User: The target is the bacterial selenium-dependent hydroxylase accessory protein YqeC.

Target sequence: MTMTTALNTQIPVRSCATIPEPLRRLCDTHPGGHAMVISIVGAGGKTSCLFWLAQAFSQLGKKVMITTTTHMFLPREGFPVILACHPVRLPDAVTNRGSFACYTGWNPLNNKVRGFSSADINALAEQNAVDVILAEADGARGFGIKAPAEHEPCIPDYSDCVIAVTDGRLLGAPVGPDNVHRWSHFSAVTGLNSGDTLDLGAISRLIRHPQGMWKSAPPDALRIWLINRFSQNENFSPDILADWLRGTPLNAVWFGAVREDPAITHILQRQ

Starting minibinder: MVTIVVYNSEDDAEPERYVLPADELPEGMAGREVIILVTNADLEEARRRIARGEDPGWITPASLALRLRARR

Backbone model:
Amino acid sequence: MTMTTALNTQIPVRSCATIPEPLRRLCDTHPGGHAMVISIVGAGGKTSCLFWLAQAFSQLGKKVMITTTTHMFLPREGFPVILACHPVRLPDAVTNRGSFACYTGWNPLNNKVRGFSSADINALAEQNAVDVILAEADGARGFGIKAPAEHEPCIPDYSDCVIAVTDGRLLGAPVGPDNVHRWSHFSAVTGLNSGDTLDLGAISRLIRHPQGMWKSAPPDALRIWLINRFSQNENFSPDILADWLRGTPLNAVWFGAVREDPAITHILQRQ
Amino acid sequence: MVTIVVYNSEDDAEPERYVLPADELPEGMAGREVIILVTNADLEEARRRIARGEDPGWITPASLALRLRARR
Repeated sequence: MTMTTALNTQIPVRSCATIPEPLRRLCDTHPGGHAMVISIVGAGGKTSCLFWLAQAFSQLGKKVMITTTTHMFLPREGFPVILACHPVRLPDAVTNRGSFACYTGWNPLNNKVRGFSSADINALAEQNAVDVILAEADGARGFGIKAPAEHEPCIPDYSDCVIAVTDGRLLGAPVGPDNVHRWSHFSAVTGLNSGDTLDLGAISRLIRHPQGMWKSAPPDALRIWLINRFSQNENFSPDILADWLRGTPLNAVWFGAVREDPAITHILQRQ
Repeated sequence: MVTIVVYNSEDDAEPERYVLPADELPEGMAGREVIILVTNADLEEARRRIARGEDPGWITPASLALRLRARR
């Protein structure tokens, strides 16, 4: 397979089939036998990314389960909510409704839901009762970028794709404990001190480090870096990143703002 | 109002349906359909924890199903 560069990546404005490559091809060629699992990690809009993809897959007629391996706020979106203590058999009456969210518990004091363990998400995928499971597999406390702590992320082994999200407004900006989640881990991985600029070299170290952006991602999973809330940034433009991508373990970089239409404005794709 | 539907995965009976005022559930559930999936083992474990006086800390599917059944 050959790497695709930015020169071929202008996305047509067509909202009705908007799963970007290489994820669209992964979905189209998924062999079956279990649900396709997509894990979303990092910071800077994971929940928005999850709901954007849930809506996009649902528009293609896919049955989507939304869940998490952590605790998260109950989403404001209008998907039906399923509560199940563990991976019970999903009745057809539930799965035939289309997309839904599924959790093991709910804390009304802080309006958070408790997700499934990674093993339980694999068990849910094994049921093959939905087409896609979208799992928020990392916490970020509303920050725009992070590195994982020792126990993070909790990525299911069945993950066919891992999407790492970064707030694009932090690229090229000074960083420190006030705007990075897990600052001590981030500093150790990137070599940055508080106040240093988050430049492409630091991002490269975050991406390559075993305890960095792709920690615990299954070795065969697609690795997609989403630069969310992307705007004018010559130091991180698609043109600058096109040659850089060849030196990374990434399969693609998505540029966009997942709450906008179109959500993704540029794609760089390896191979 | 909130509609809560309880399926028991080990029982062929029709699911139980409950309609509650939205103010009896935390914010964010209002206007949604909530589906609860339980097994007989889940219900037995929830009953045992209640009998032992354990506080689950979370509203679980089994604990919610037991509460709803007690209201009817």

Advisor: All structures and binding effects here are computed predictions, not experimental measurements.

User: The first round is Leu25→Lys, at a binder loop residue with no steady target contact. What happens?

Advisor: It is computed to be neutral. Lys25 only grazes the target's Trp106 and Pro108, probably too lightly to matter. The starting sequence remains the working design.

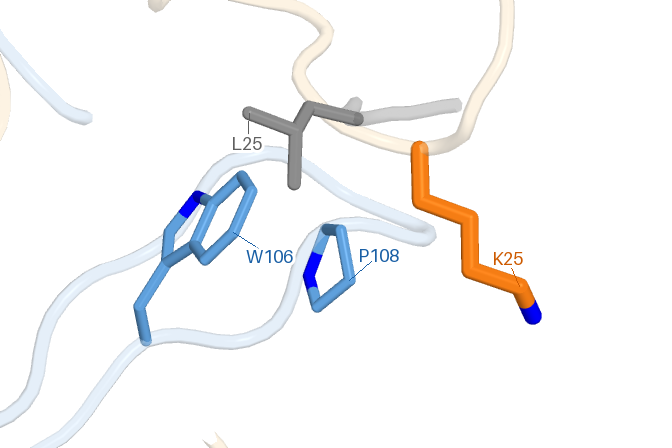
Leu25→Lys near Trp106 and Pro108, with the old side chain gray, the new one orange and target residues blue. The close-ups each come from a single predicted structure, whose polar contacts are dashed; some don't hold up in repeat predictions, and the text doesn't count them.

User: Binder Leu37, on strand 3, packs against the target's Ile82, Ala84, Val88 and Pro91 and shares a backbone hydrogen bond with Leu83. What about Leu37→Trp?

Advisor: The prediction is about the same, so leucine stays. Tryptophan keeps the backbone bond and adds a hydrogen bond to target Arg89's backbone, but loses Ile82. The gains and losses may cancel.

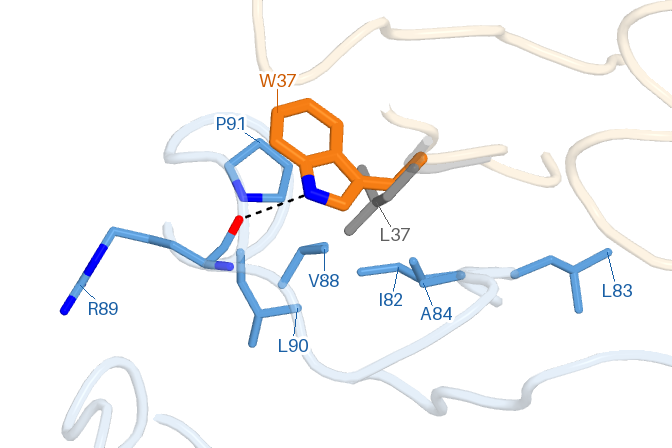
Leu37→Trp among target residues including Ile82, Val88, Arg89 and Pro91.

User: Binder Ile35, on the same strand, bonds to the backbone of target Val81 and Leu83 and touches Ile82, Val94 and Arg97. How does Ile35→Asp fare with Leu37→Gln?

Advisor: The pair is computed to be neutral and is not kept. Asp35 forms a salt bridge with target Arg97, and both new residues pack less widely. Their backbone bonds persist, which may explain why polar side chains are tolerated.

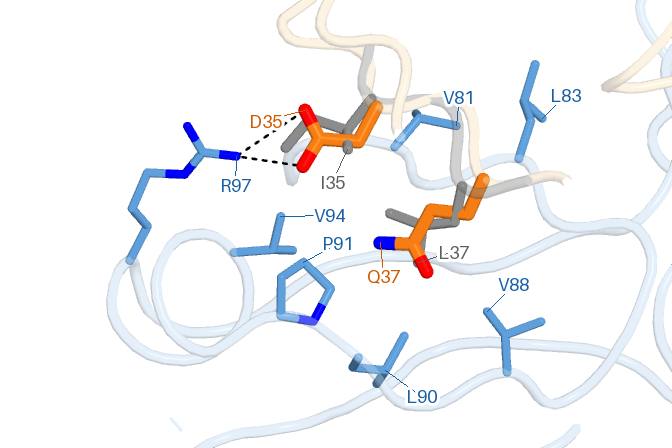
Ile35→Asp and Leu37→Gln beside target Val81, Leu83, Pro91 and Arg97.

User: Next come Thr39→Gln, Trp58→Leu and Pro61→Met. In the binder's loops, Thr39 brushes target His86 and Val88, while Trp58 lies against His71, Gly105 through Asn107, and Lys112 through Arg114. Pro61, in binder helix 2, rests on target Leu83, Ala84 and Cys85.

Advisor: This round is computed to be strongly unfavorable and is dropped. Gln39 meets target Val88 and Met61 meets Leu83 and Trp106, but Leu58 only skims Trp106 and Pro108. Binder Ile59 also loses its backbone bond to target Trp106. Leucine probably cannot cover the surface that tryptophan's broad ring does, though the blame cannot be assigned to one replacement.

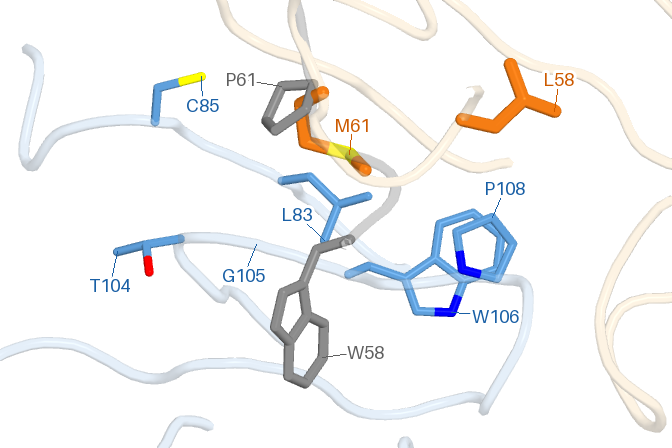
Trp58→Leu and Pro61→Met near target Leu83, Trp106 and Pro108, with the old binder laid onto the new pose.

User: What about Glu27→His with Ile59→Trp, both in binder loops? Glu27 bonds through its backbone to target Asn111, and Ile59 touches target Pro108 besides bonding to Trp106.

Advisor: They are computed to make little difference, and neither is kept. Both hydrogen bonds survive. Trp59 takes over part of binder Trp58's site, including target His71 and Gly105, while Trp58 picks up Pro108. The two rings seem to compete for one surface.

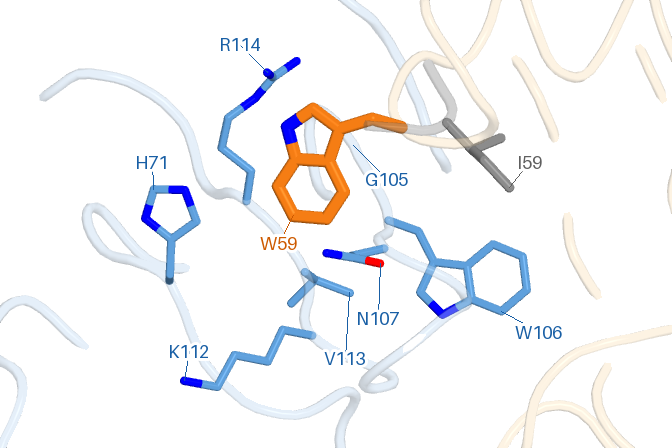
Ile59→Trp with target His71, Gly105, Trp106, Asn107 and Arg114.

User: Suppose Trp58→Leu comes with Ile36→Trp, at a strand 3 residue that lightly touches target Leu83.

Advisor: That is computed to be unfavorable, so the working design stands. Trp36 packs against target Leu83 and Trp106, but Leu58 retains only Arg114. Both rounds containing Leu58 lose ground, suggesting that the large ring matters, although neither isolates it.

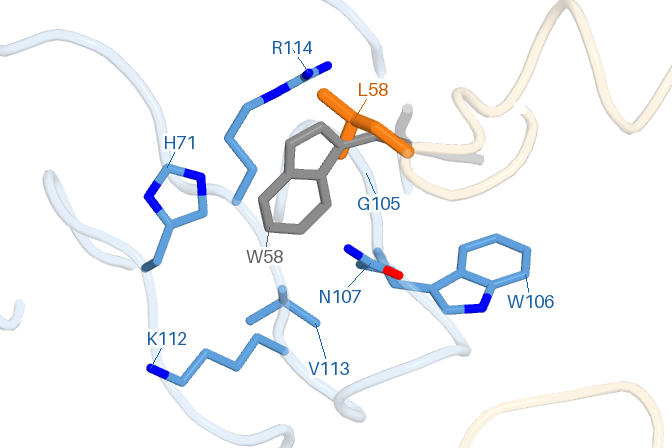
Trp58→Leu beside target residues including His71, Trp106 and Arg114.

User: And Ile35→Ala alone, shortening the side chain that meets target Ile82, Val94 and Arg97?

Advisor: It is computed to be favorable, and Ala35 enters the working design. Both backbone bonds remain while the side-chain packing disappears. Binder Ile59 gains contact with target Trp106, whereas binder Met29 loses Trp106 and binder Pro26 loses Pro108. These contacts do not explain the improvement.

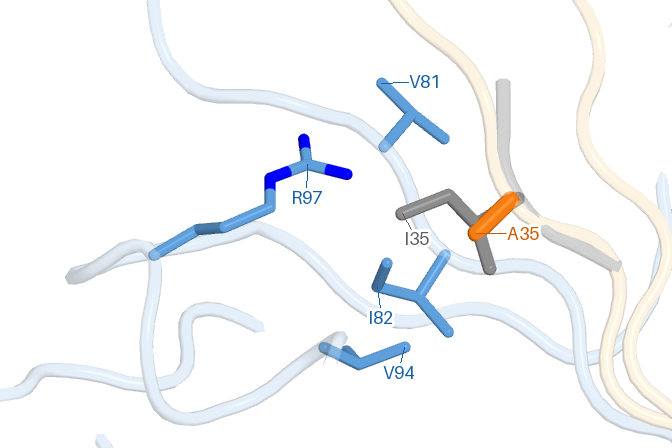
Ile35→Ala facing target Val81, Ile82, Val94 and Arg97.

User: Now consider Pro26→Glu, Pro61→Leu and Ala62→Tyr. Loop residue Pro26 rests on target Trp106. In helix 2, Pro61 now touches target Thr104 as well as Leu83 through Cys85, and Ala62 grazes Cys85.

Advisor: The combination is computed to be strongly unfavorable and is discarded. The binder shifts: Glu26 meets target Asn111, Leu61 keeps only Leu83, and Tyr62 finds no steady partner. The binder's backbone bonds to Asn111 and Trp106 break, as does its salt bridge to Arg97. Extra bulk in helix 2 may be responsible, but the effects are not separated.

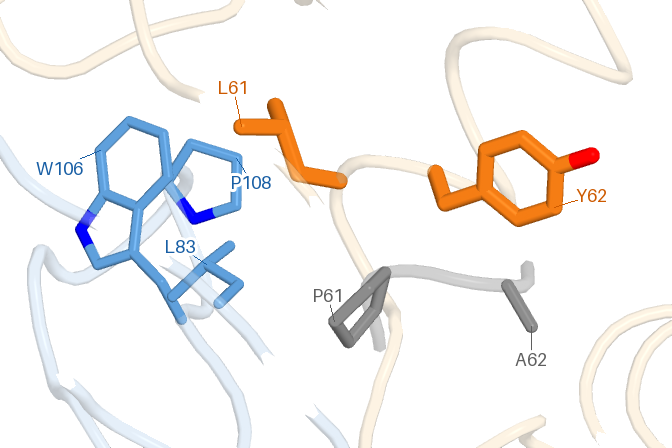
Pro61→Leu and Ala62→Tyr near target Leu83, Trp106 and Pro108, with the old binder superimposed on the new pose.

User: That salt bridge comes from Glu33 on binder strand 3. What does Glu33→Gln do?

Advisor: The computed effect is neutral, and glutamate stays. Gln33 gives up the bridge but touches target Pro80 and forms a backbone bond with Val81. The negative charge thus appears dispensable in this design.

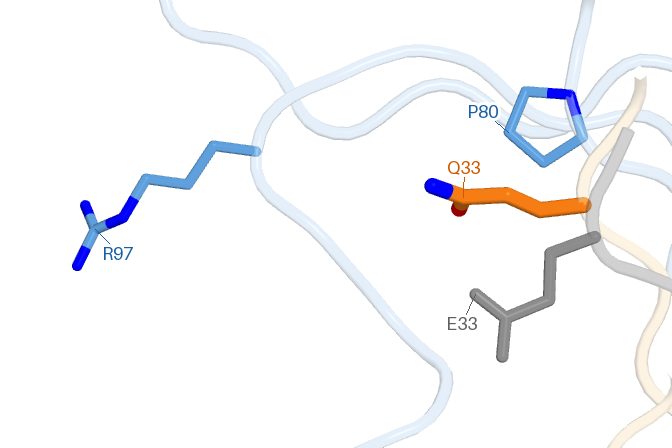
Glu33→Gln next to target Pro80 and Arg97.

User: What about Pro61→Val by itself, against target Leu83, Ala84, Cys85 and Thr104?

Advisor: It is computed to be strongly unfavorable, so proline stays. Valine touches the same residues, but elsewhere binder Trp58 loses target Gly105, the bond to target Asn111 disappears, and binder Arg17 approaches the like-charged target Arg97. A branched side chain may seat the helix differently, though the local contacts offer no clear explanation.

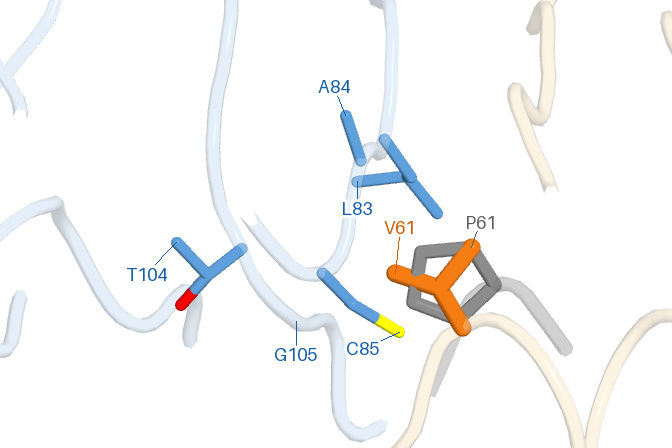
Pro61→Val against target Leu83, Ala84, Cys85, Thr104 and Gly105.

User: The next round combines Val5→Tyr, Ala35→Ile and Pro61→Ala. Val5, on binder strand 1, has no steady contact, Ala35 makes only backbone bonds, and Pro61 sits on that same patch.

Advisor: Together they are computed to be favorable, and all three join the working design. Tyr5 brushes target Arg97, Ile35 regains Ile82, Val94 and Arg97, and Ala61 touches Leu83 and Ala84. Binder Ser9 also reaches target Val88, and binder Asp12 forms a salt bridge with target Arg89. Small, helix-friendly alanine may fit where larger residues do not, but no single replacement can take the credit, least of all Ile35, whose removal helped earlier.

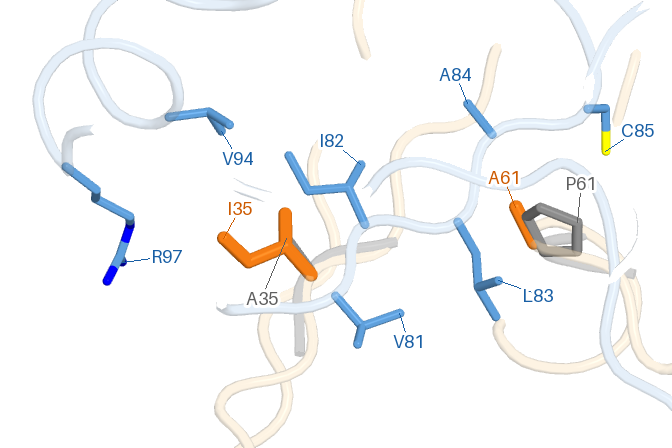
Ala35→Ile and Pro61→Ala with target Ile82, Leu83, Ala84, Val94 and Arg97.

User: Binder Tyr7, on strand 1, lies against target Pro91, Ala93 and Val94. How does Tyr7→Phe compare?

Advisor: It is computed to be about equal, and tyrosine is retained. Phe7 loses Pro91 but still covers Ala93 and Val94, suggesting that the hydroxyl adds little on this nonpolar patch.

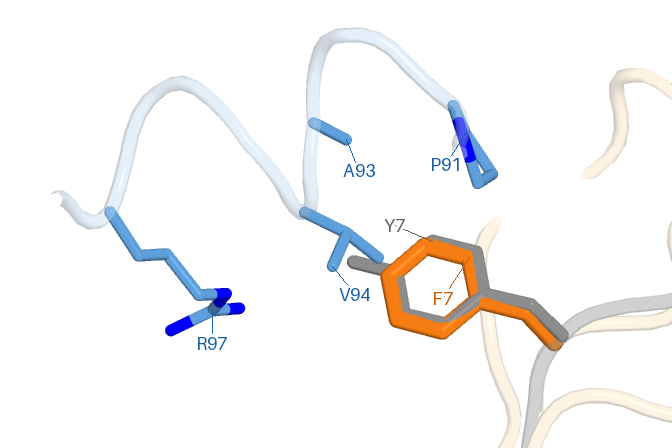
Tyr7→Phe near target Pro91, Ala93, Val94 and Arg97.

User: Binder Glu33 now has both the backbone bond to target Val81 and the bridge to Arg97. What about Glu33→Phe?

Advisor: This replacement is computed to be unfavorable and is left out. Phe33 keeps the backbone bond and lies against Pro80 and Arg97, but the bridge goes, and binder Ile35 loses Arg97. Since glutamine is tolerated in an earlier design, the trouble may be a bulky nonpolar ring more than the missing charge.

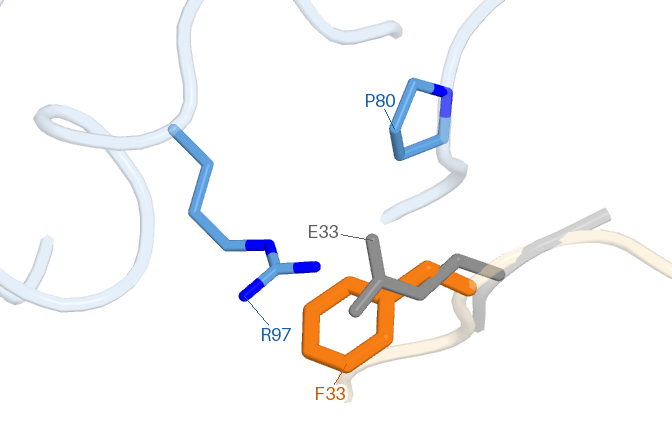
Glu33→Phe beside target Pro80 and Arg97.

User: What happens with Pro26→Gly and Ile36→Leu? Pro26 rests on target Trp106, and Ile36 just reaches target Leu83.

Advisor: The pair is computed to be favorable and is carried forward. Leu36 packs more fully against Leu83. Gly26 only skims Trp106 and Pro108, but neighboring binder Leu25 now lies against Trp106 and bonds to it through its own backbone. Glycine's flexibility may let the loop settle, though either replacement could supply the gain.

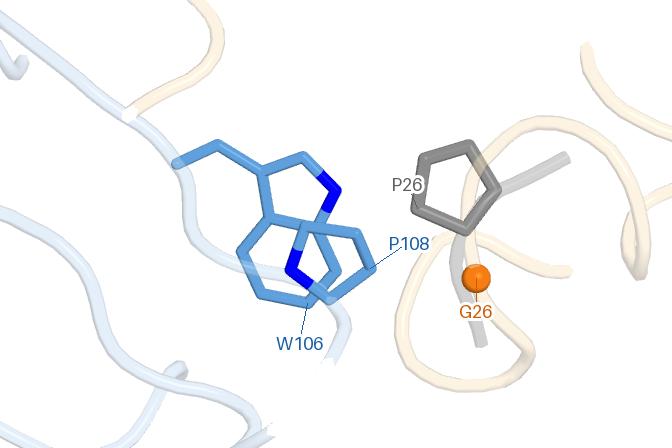
Pro26→Gly near target Trp106 and Pro108.

User: And Glu33→Lys with Ile35→Met? Both old residues pair with the target's strand and contact its Arg97.

Advisor: They are computed to be strongly unfavorable and are not adopted. The binder slides, putting Lys33 on target His86 and Val88, and Met35 on Ile82, Ala84, Val88 and Pro91. Both positions lose their backbone bonds. Repulsion between lysine and Arg97 is a plausible cause, but methionine may contribute.

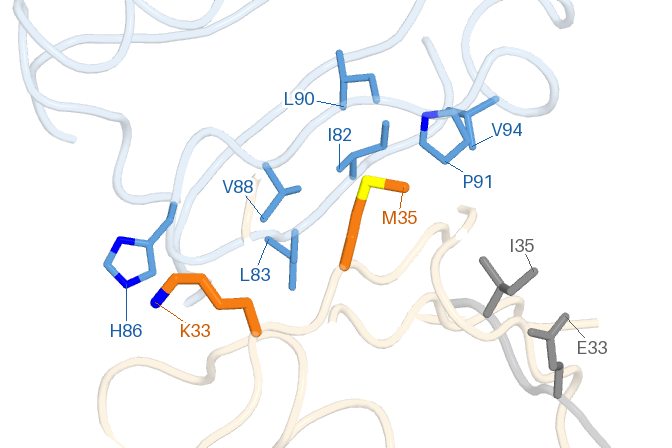
Glu33→Lys and Ile35→Met near target Ile82, His86, Val88 and Pro91, with the old binder overlaid on the new pose.

User: Which design is best overall?

Advisor: The one carrying Val5→Tyr, Pro26→Gly, Ile36→Leu and Pro61→Ala, with isoleucine back at position 35. It is computed to be far more favorable than the start, and its interface is confidently predicted.

Final sequence: MVTIYVYNSEDDAEPERYVLPADELGEGMAGREVILLVTNADLEEARRRIARGEDPGWITAASLALRLRARR

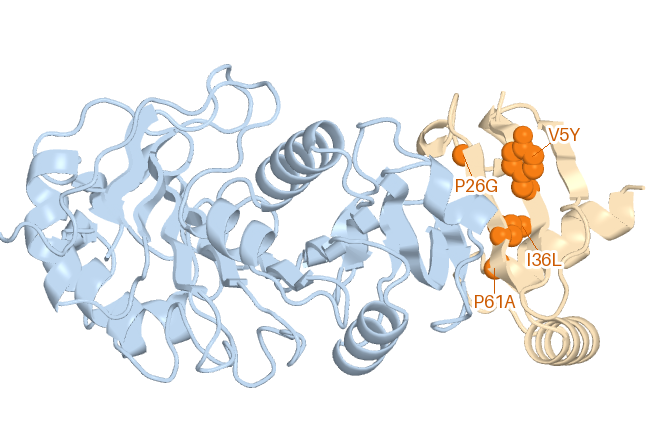
The final complex, with the target pale blue, the binder pale orange and side chains that differ from the start as orange spheres.

User: What does this target want from a binder?

Advisor: The predictions favor a strand whose positions 33, 35 and 37 pair with the backbone of target Val81 and Leu83. Side chains at 35 and 37 can vary, while 33 suits glutamate or glutamine near target Arg97. An aromatic ring at binder position 7 covers target Ala93 and Val94. Binder Arg32 and Asp42 add hydrogen bonds, though neither is varied.

Around target Trp106, the predictions favor a broad ring at binder position 58 and a backbone bond from 59. Gly26 with Leu36, and a small Ala61, are favored within their combinations. They argue against valine at 61 and phenylalanine at 33 and, from combined replacements only, against leucine at 58, leucine or methionine at 61, and lysine at 33.